Biochemist: The target is an acyl carrier protein from Roseobacteraceae, and the binder is an antibody Fv.

Target sequence: MTESEVWQRLTSVFQDVFEDDEITLSPETTAEAIEDWDSLTNIQLLIAIEKAFPGLQFSTGEVANLQNVGDLVSAIIKRVAT

Starting Fv: VH: EVQLVQSGAEVKKPGSSVKVSCKASGGSLRNLVISWVRQAPGQGLEWMGVIAVKRGTTNYAQKFQGRVTITADESTSTAYMELSSLRSEDTAVYYCARLTVIGFFTFIDYWGQGTLVTVSS VL: NFMLTQPHSVSESPGKTVTISCTRSSGIGILFGLQWYQQRPGSAPTTVIYEGTIRFSGVPDRFSGSIDSSSNSASLTISGLKTEDEADYYCQSIDLDTIGRVFGGGTKLTVL

Predicted complex (target, then binder):
Amino acid sequence: MTESEVWQRLTSVFQDVFEDDEITLSPETTAEAIEDWDSLTNIQLLIAIEKAFPGLQFSTGEVANLQNVGDLVSAIIKRVAT
Amino acid sequence: EVQLVQSGAEVKKPGSSVKVSCKASGGSLRNLVISWVRQAPGQGLEWMGVIAVKRGTTNYAQKFQGRVTITADESTSTAYMELSSLRSEDTAVYYCARLTVIGFFTFIDYWGQGTLVTVSS
Amino acid sequence: NFMLTQPHSVSESPGKTVTISCTRSSGIGILFGLQWYQQRPGSAPTTVIYEGTIRFSGVPDRFSGSIDSSSNSASLTISGLKTEDEADYYCQSIDLDTIGRVFGGGTKLTVL
């Protein structure tokens, strides 16, 4: 997948989980930027991302270095680039 | 710094209900999420359920489904846990705890002081 | 439904190192959202480690966490043991099917 395709799919996942078609993502996006991003919706978000990107798995330790959406995109590219 | 202050100890009879409060103050209270955990004497920690205070969304442990009701008042940053049909084995310290999100992971960062509920005849 | 297994008790002398294990009982599932709590006698729990390896604010660096994904286990290691480390220690994971939290049975650490 290209980086552009990752950004597009990831944006769709966020919009679906938060039920907000106006959500846009940037590399700096964190939970502070999205109104309904709390600790419960975060777990739902990770589950939805794993389903959208086969081969990606968020076990303990896998997300420890992900600070923002930019880091998440980089991690996805490393895992699904074949 | 966030503080969680719980209501005082209670003594209850079997078959009654108890409602414990947990008020959050200080720090950032944006998107407050409160979990409830209990500990029977000499026993380990047991998760009961959680509420997202703003949305009112709840998730209960299966063991307590039908007996526990968790509610909140966003205007006072207070969560409530009500446990009905009390039995002697419900004697425990009941804790509230805040769940937070950093990056893409969630965790409990701060705990309330605990509320002892004693169920006896 | 899964369980987290911890040793019931461990003991060690001041200045030494102890390791407390936490193992998921079901062989296929993964450890997700792994945390460690300390509970001193008569006190509420306090957070020590989250996401398996990250120390919570104010926790001394002699506390460390590790994950062994091949055995579906986590460990809390305390080096340079102090008498104030005498406490109960609990691990906790998140059940991805229910989005509920599962605690280990707890480990009593005695510092002799």

What does the site look like?

Structural biologist: It spans helices and loops. On the target, acidic E35, D36 and D38 face the first two VH loops. A largely hydrophobic patch around W37, L46, L66, V69 and L72 meets CDR-H3, while I43, I47 and the stretch from Q57 to A64 face VL. Numbering is sequential along each chain, not by an antibody scheme. All structures and effects on binding here are computed, not measured.

Biochemist: Take the best design so far as the baseline, beginning with this one. Is VH F104I harmful or helpful to the complex?

Structural biologist: Harmful, by prediction. VH F104, in CDR-H3, rests against target W37, L46, L66, N68, V69 and L72. Isoleucine keeps the backbone hydrogen bond to target N42 but no longer reaches L46 or V69. The smaller side chain probably fills the patch less well than the ring. The baseline stays.

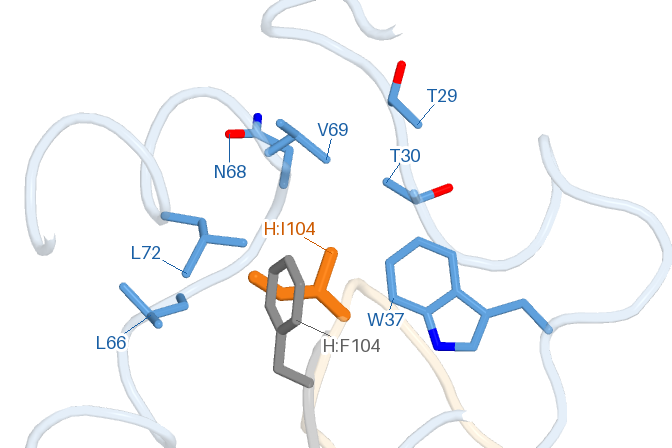
VH F104I, with the old side chain in gray, the new one in orange, and target residues including W37, L66, V69 and L72 in blue. Each close-up shows one of several predicted models, with close polar atoms joined by dashes; the description keeps to bonds found in a majority of the models.

Biochemist: Would VH F104I/F105P with VL I30R/L96R disrupt binding?

Structural biologist: No, it enhances predicted binding. In CDR-L1, VL R30 gains a salt bridge to target E62. In CDR-L3, VL R96 keeps leucine's contact with target I47 and adds a salt bridge to E50 and a hydrogen bond to S59. VH P105 meets target L46 and F58, whereas phenylalanine met V63 and A64, and VH I104 again covers less of its patch. The new charge pairs may outweigh that loss, though no swap is isolated. All four enter the baseline.

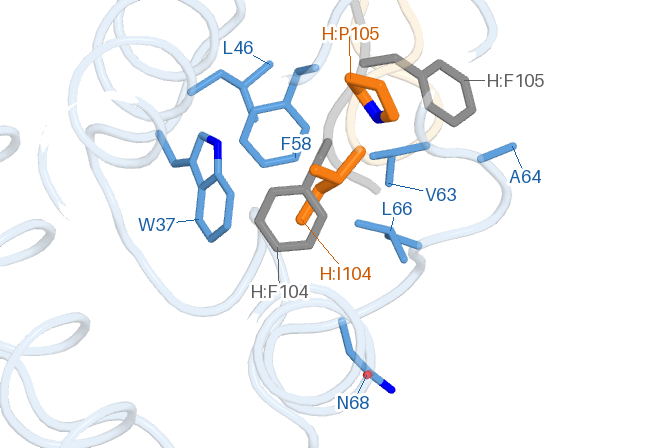
VH F104I/F105P with target W37, L46, F58, V63, A64 and L66.

Biochemist: How would you classify binding after VH R55H with VL R30K/L31I/E51Q: increased, decreased or unchanged?

Structural biologist: Decreased, in the prediction. VH H55 hydrogen-bonds to target D36 but loses arginine's salt bridge to D38. VL K30 loses the bridge to target E62 and lies near the positive R79. VL I31 keeps the backbone bond to target T60, while VL Q51 turns a marginal contact with T60 into a hydrogen bond. Poorer charge pairing could contribute, but the blame can't be assigned. None is kept.

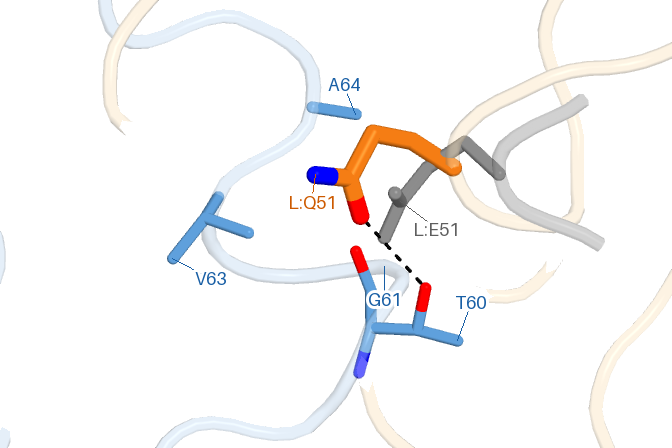
VL E51Q with target T60, G61, V63 and A64.

Biochemist: Does VH I51V/I104G/F107L with VL R96L help or harm the complex?

Structural biologist: It is predicted to harm it greatly. Glycine at VH 104 has no side chain to lay against target W37 and L66. VH L107 loses the ring's contacts with target N42, I43 and L46, and VL L96 gives up target I47, E50 and S59. VH 51 has no stable contact either way. Stripping hydrophobic contact and a charge pair together probably explains the drop. The baseline stands.

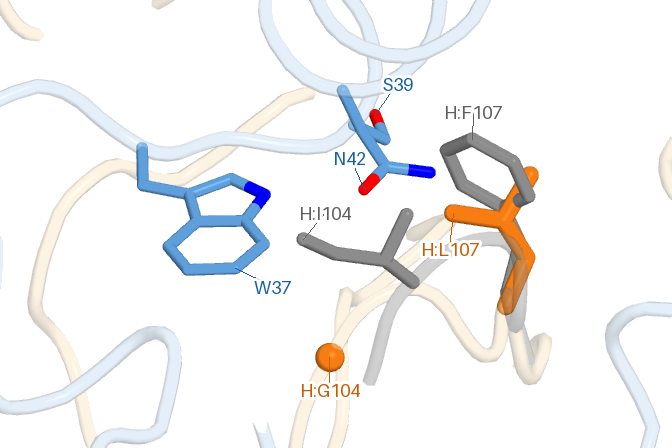
VH I104G/F107L with target W37, S39 and N42, the old binder superimposed on the new pose.

Biochemist: Would VL R96H alone disrupt binding?

Structural biologist: Yes, modelled binding weakens. Histidine still touches target I47, but the salt bridge to E50 and the hydrogen bond to S59 disappear. VL R30 picks up target E50, evidently without making up the difference. Histidine is shorter and mostly uncharged, which suggests that arginine's reach and charge matter here. VL R96 stays.

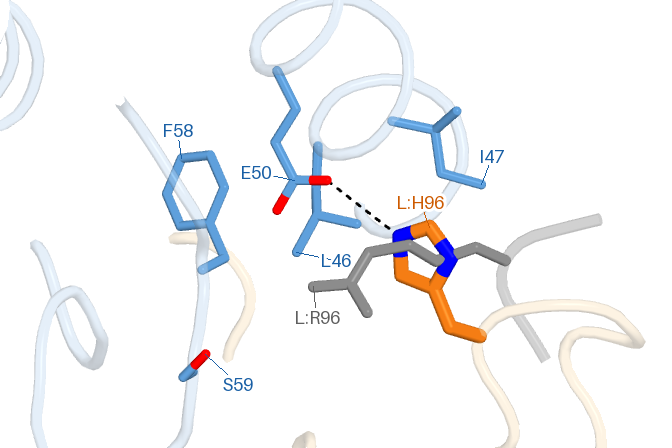
VL R96H with target L46, I47, E50, F58 and S59.

Biochemist: Is binding increased, decreased or unchanged by VH A52H?

Structural biologist: Sharply decreased, as computed. This CDR-H2 alanine only grazes target D38 and L40. Histidine hydrogen-bonds to D38, but VH R55 moves its salt bridge from target D38 to D36, VH V50 loses target L40, and VH N31 loses a bond to the backbone of target W37. I infer that the larger residue unsettles its neighbours, so alanine remains.

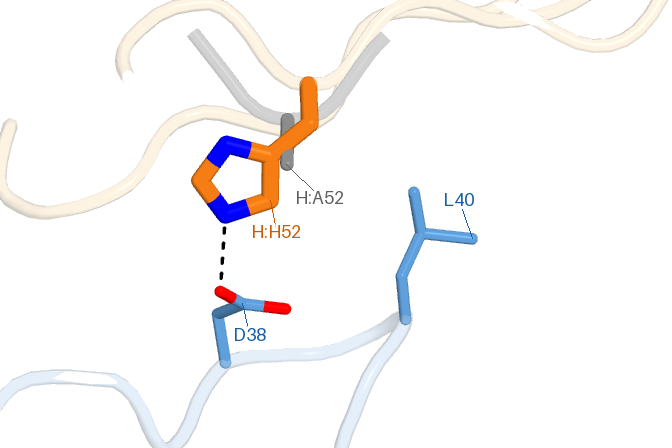
VH A52H with target D38 and L40.

Biochemist: Is VH I104F, restoring the starting residue, harmful or helpful?

Structural biologist: Helpful, the prediction says. Phenylalanine keeps isoleucine's contacts with target W37 and L66, extends to L46, N68, V69 and L72, and regains the backbone bond to N42. Nearby, VH T106 gains a hydrogen bond to target N42 too. Single swaps in both directions now favor the ring, so the earlier combination probably improved despite its isoleucine. VH F104 joins the baseline.

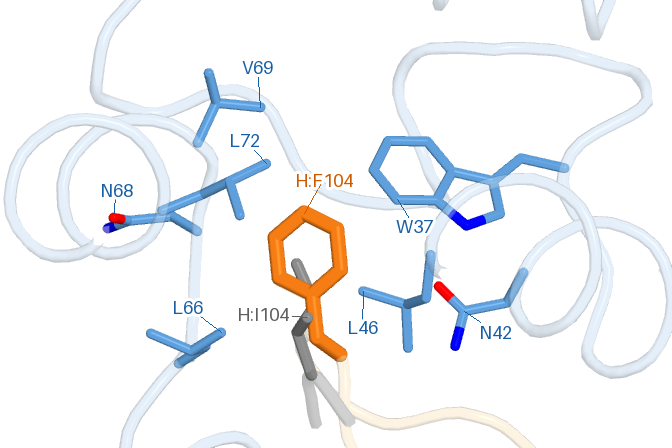
VH I104F with target W37, N42, L46, L66, N68, V69 and L72.

Biochemist: Would VH P105S disrupt binding?

Structural biologist: No, it is expected to enhance binding, and serine is carried forward. Direct contacts don't explain it well: proline sits against target V63 and A64, which serine hardly reaches. Elsewhere, VH T106 gains a hydrogen bond to the backbone of target S39 and VL E51 settles against target T60, while VH F104 loses its backbone bond to target L66. Releasing proline's constraint may let the loop sit better.

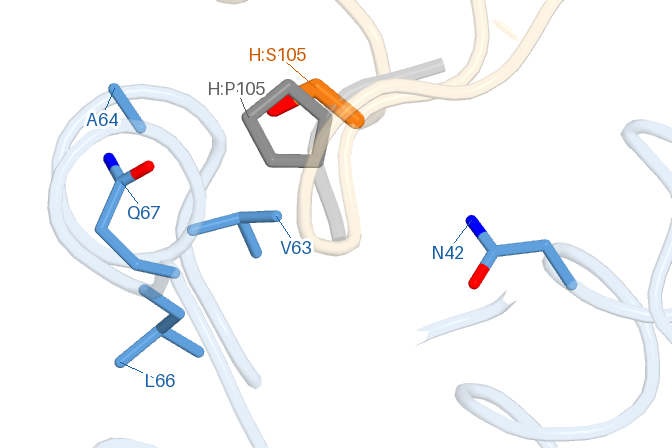
VH P105S with target N42, V63, A64 and L66.

Biochemist: Classify VH N31P/V101N/F104I with VL I94V for me.

Structural biologist: Predicted binding is decreased. VH P31 loses asparagine's hydrogen bond to the backbone of target E35, and VH N101 loses valine's contact with target N42. VH I104 gives up target N68, V69 and L72, though it gains V63, and the shorter VL V94 only brushes target I43. That fits the preference for phenylalanine at VH 104, but any of these swaps could contribute. The baseline holds.

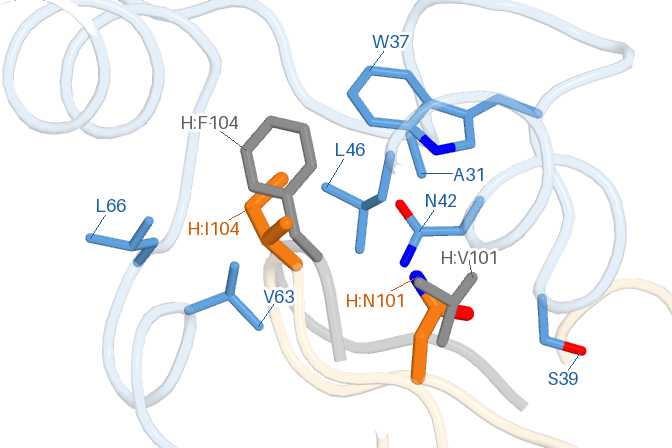
VH V101N/F104I with target W37, S39, N42, L46, V63 and L66.

Biochemist: Is VH V33R/L99Q/G103L/F104W helpful or harmful?

Structural biologist: Very harmful in the model, so it is dropped. VH W104 touches a broad area, now including target T30, V63 and Q67. VH Q99 hydrogen-bonds to target S39, and VH L103 loses glycine's light contacts. VH R33 forms a salt bridge to target D38, while VH N31 and R55 both lose their hold on that residue. The added bulk may force a poorer fit, although the culprit is unclear. New contacts don't guarantee a better interface.

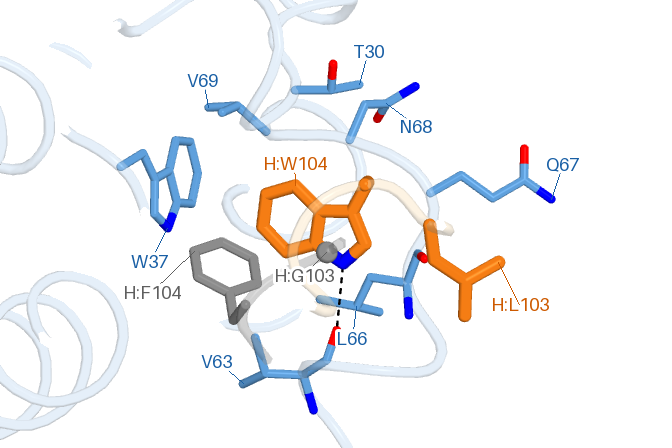
VH G103L/F104W with target T30, W37, V63, L66 and Q67, the old binder superimposed on the new pose.

Biochemist: Would VH R55Q disrupt binding?

Structural biologist: No, predicted binding looks undisturbed. Glutamine loses the salt bridge to target D38 and only skims D36. That bridge seems dispensable here, so its loss alone is a weak explanation for the earlier declines. With no gain, the baseline keeps arginine.

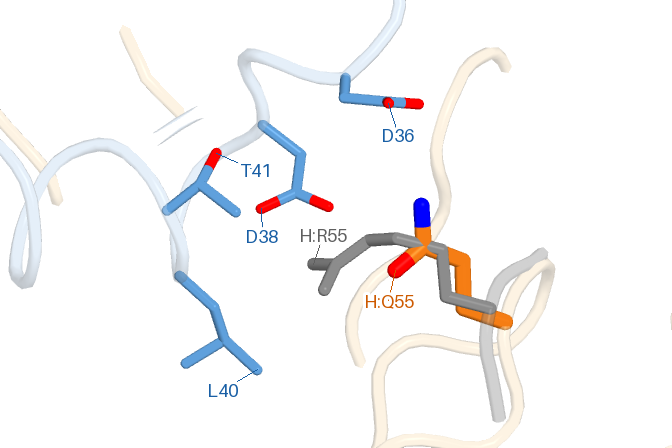
VH R55Q with target D36, D38, L40 and T41.

Biochemist: Does VL F32Y leave binding increased, decreased or unchanged?

Structural biologist: Essentially unchanged, as modelled. Phenylalanine lies against target I43, L46 and I47, whereas tyrosine meets F58 and S59. VL R30 loses its hydrogen bonds to target Q57 and its bridge to E62, while VH R30 and N31 gain bonds to the target backbone. These shifts may cancel out. Phenylalanine stays.

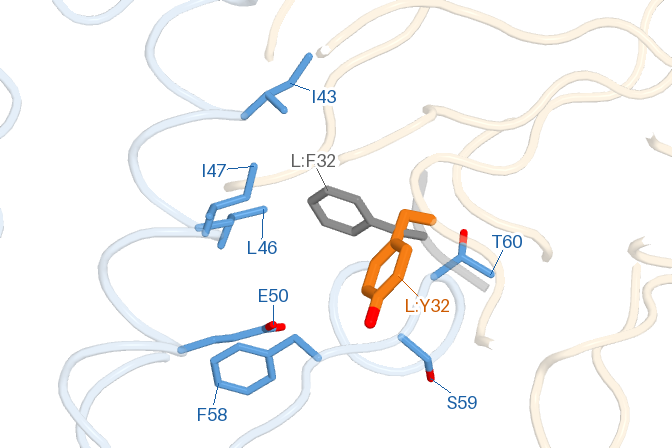
VL F32Y with target I43, L46, I47, F58 and S59.

Biochemist: Is VL G29E harmful or helpful?

Structural biologist: Neither; the prediction is roughly neutral. Both residues make only glancing contact with target Q57, and the added charge finds no partner on the target. The swap isn't retained.

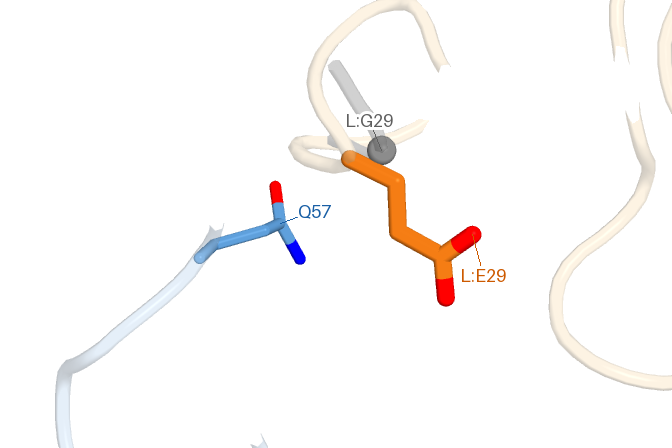
VL G29E with target Q57.

Biochemist: Would VH T100S disrupt the complex?

Structural biologist: No, computed binding is about the same. Either side chain scarcely meets target S39, so threonine's methyl probably contributes little. VH T106 loses its hydrogen bonds to target S39 and N42 but rests against N42, with no evident net cost. The baseline is unaltered.

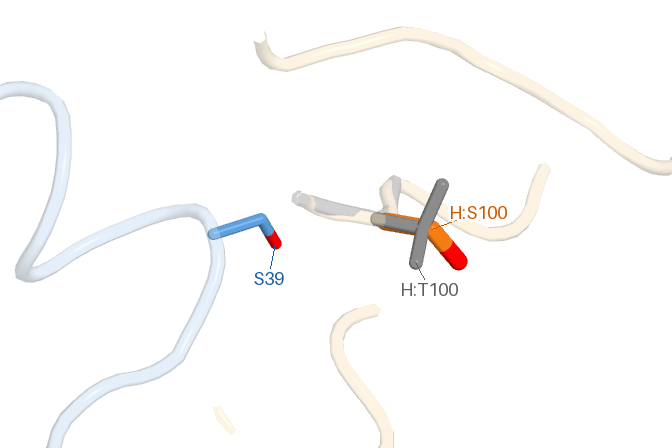
VH T100S with target S39.

Biochemist: How would you classify VH L99E/T100V with VL G29E/R30K?

Structural biologist: Predicted binding is about unchanged. VH E99 replaces leucine's packing and backbone bond at target S39 with a side-chain hydrogen bond. VH V100 and VL E29 remain peripheral. VL K30 keeps contact with target Q57 and S59, but loses the hydrogen bond to S59 and the bridge to E62. That bridge therefore looks inessential, unless the other swaps compensate. None is adopted.

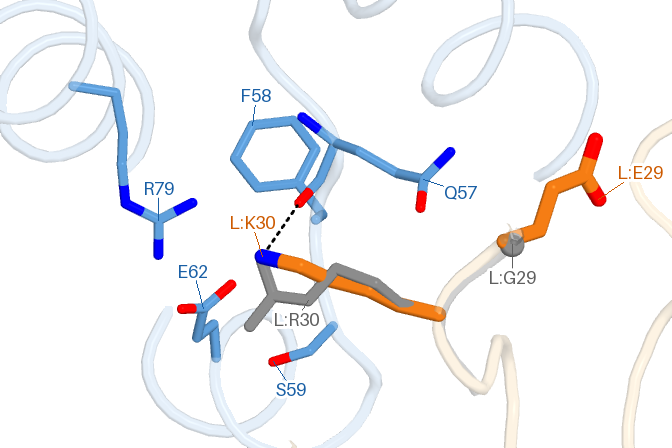
VL G29E/R30K with target Q57, F58, S59, E62 and R79.

Biochemist: Which design comes out best overall?

Structural biologist: The baseline established by VH P105S. It differs from the start by VH F105S and VL I30R/L96R, and is predicted to bind far better, with a confidently modelled interface.

Its sequence is: VH: EVQLVQSGAEVKKPGSSVKVSCKASGGSLRNLVISWVRQAPGQGLEWMGVIAVKRGTTNYAQKFQGRVTITADESTSTAYMELSSLRSEDTAVYYCARLTVIGFSTFIDYWGQGTLVTVSS VL: NFMLTQPHSVSESPGKTVTISCTRSSGIGRLFGLQWYQQRPGSAPTTVIYEGTIRFSGVPDRFSGSIDSSSNSASLTISGLKTEDEADYYCQSIDRDTIGRVFGGGTKLTVL

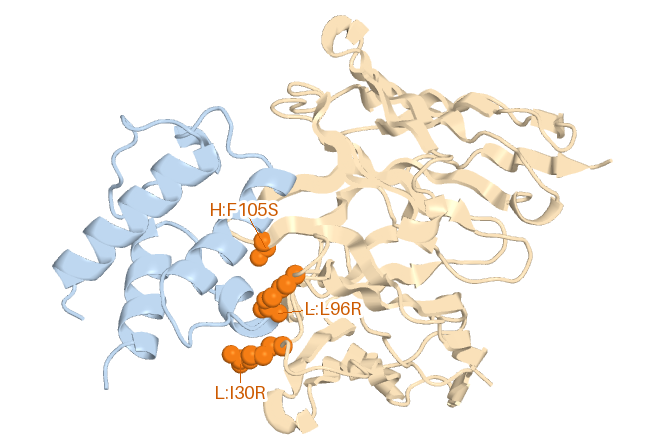
The whole final complex, with the target in pale blue, the binder in pale orange, and side chains that differ from the start as orange spheres.

Biochemist: So what does this target want from a binder?

Structural biologist: The predictions most clearly favor phenylalanine at VH 104, filling the target patch around W37, L46, L66, V69 and L72, and arginine at VL 96, reaching target E50. They prefer serine to proline at VH 105, and small alanine to histidine at VH 52. Arginine at VL 30 suits target Q57, S59 and E62, though its own benefit is never isolated. The best design also sets hydrophobic VL F32, I94 and I99 against the target helix bearing I43 and I47, and VH K54 against acidic target E35 and D36.

The predictions tolerate VH R55Q, VH T100S, VL G29E and VL F32Y individually. They argue against shrinking VH 104, removing the long positive side chain at VL 96, or crowding the VH loops around target D38, even when the larger residue makes a bond of its own.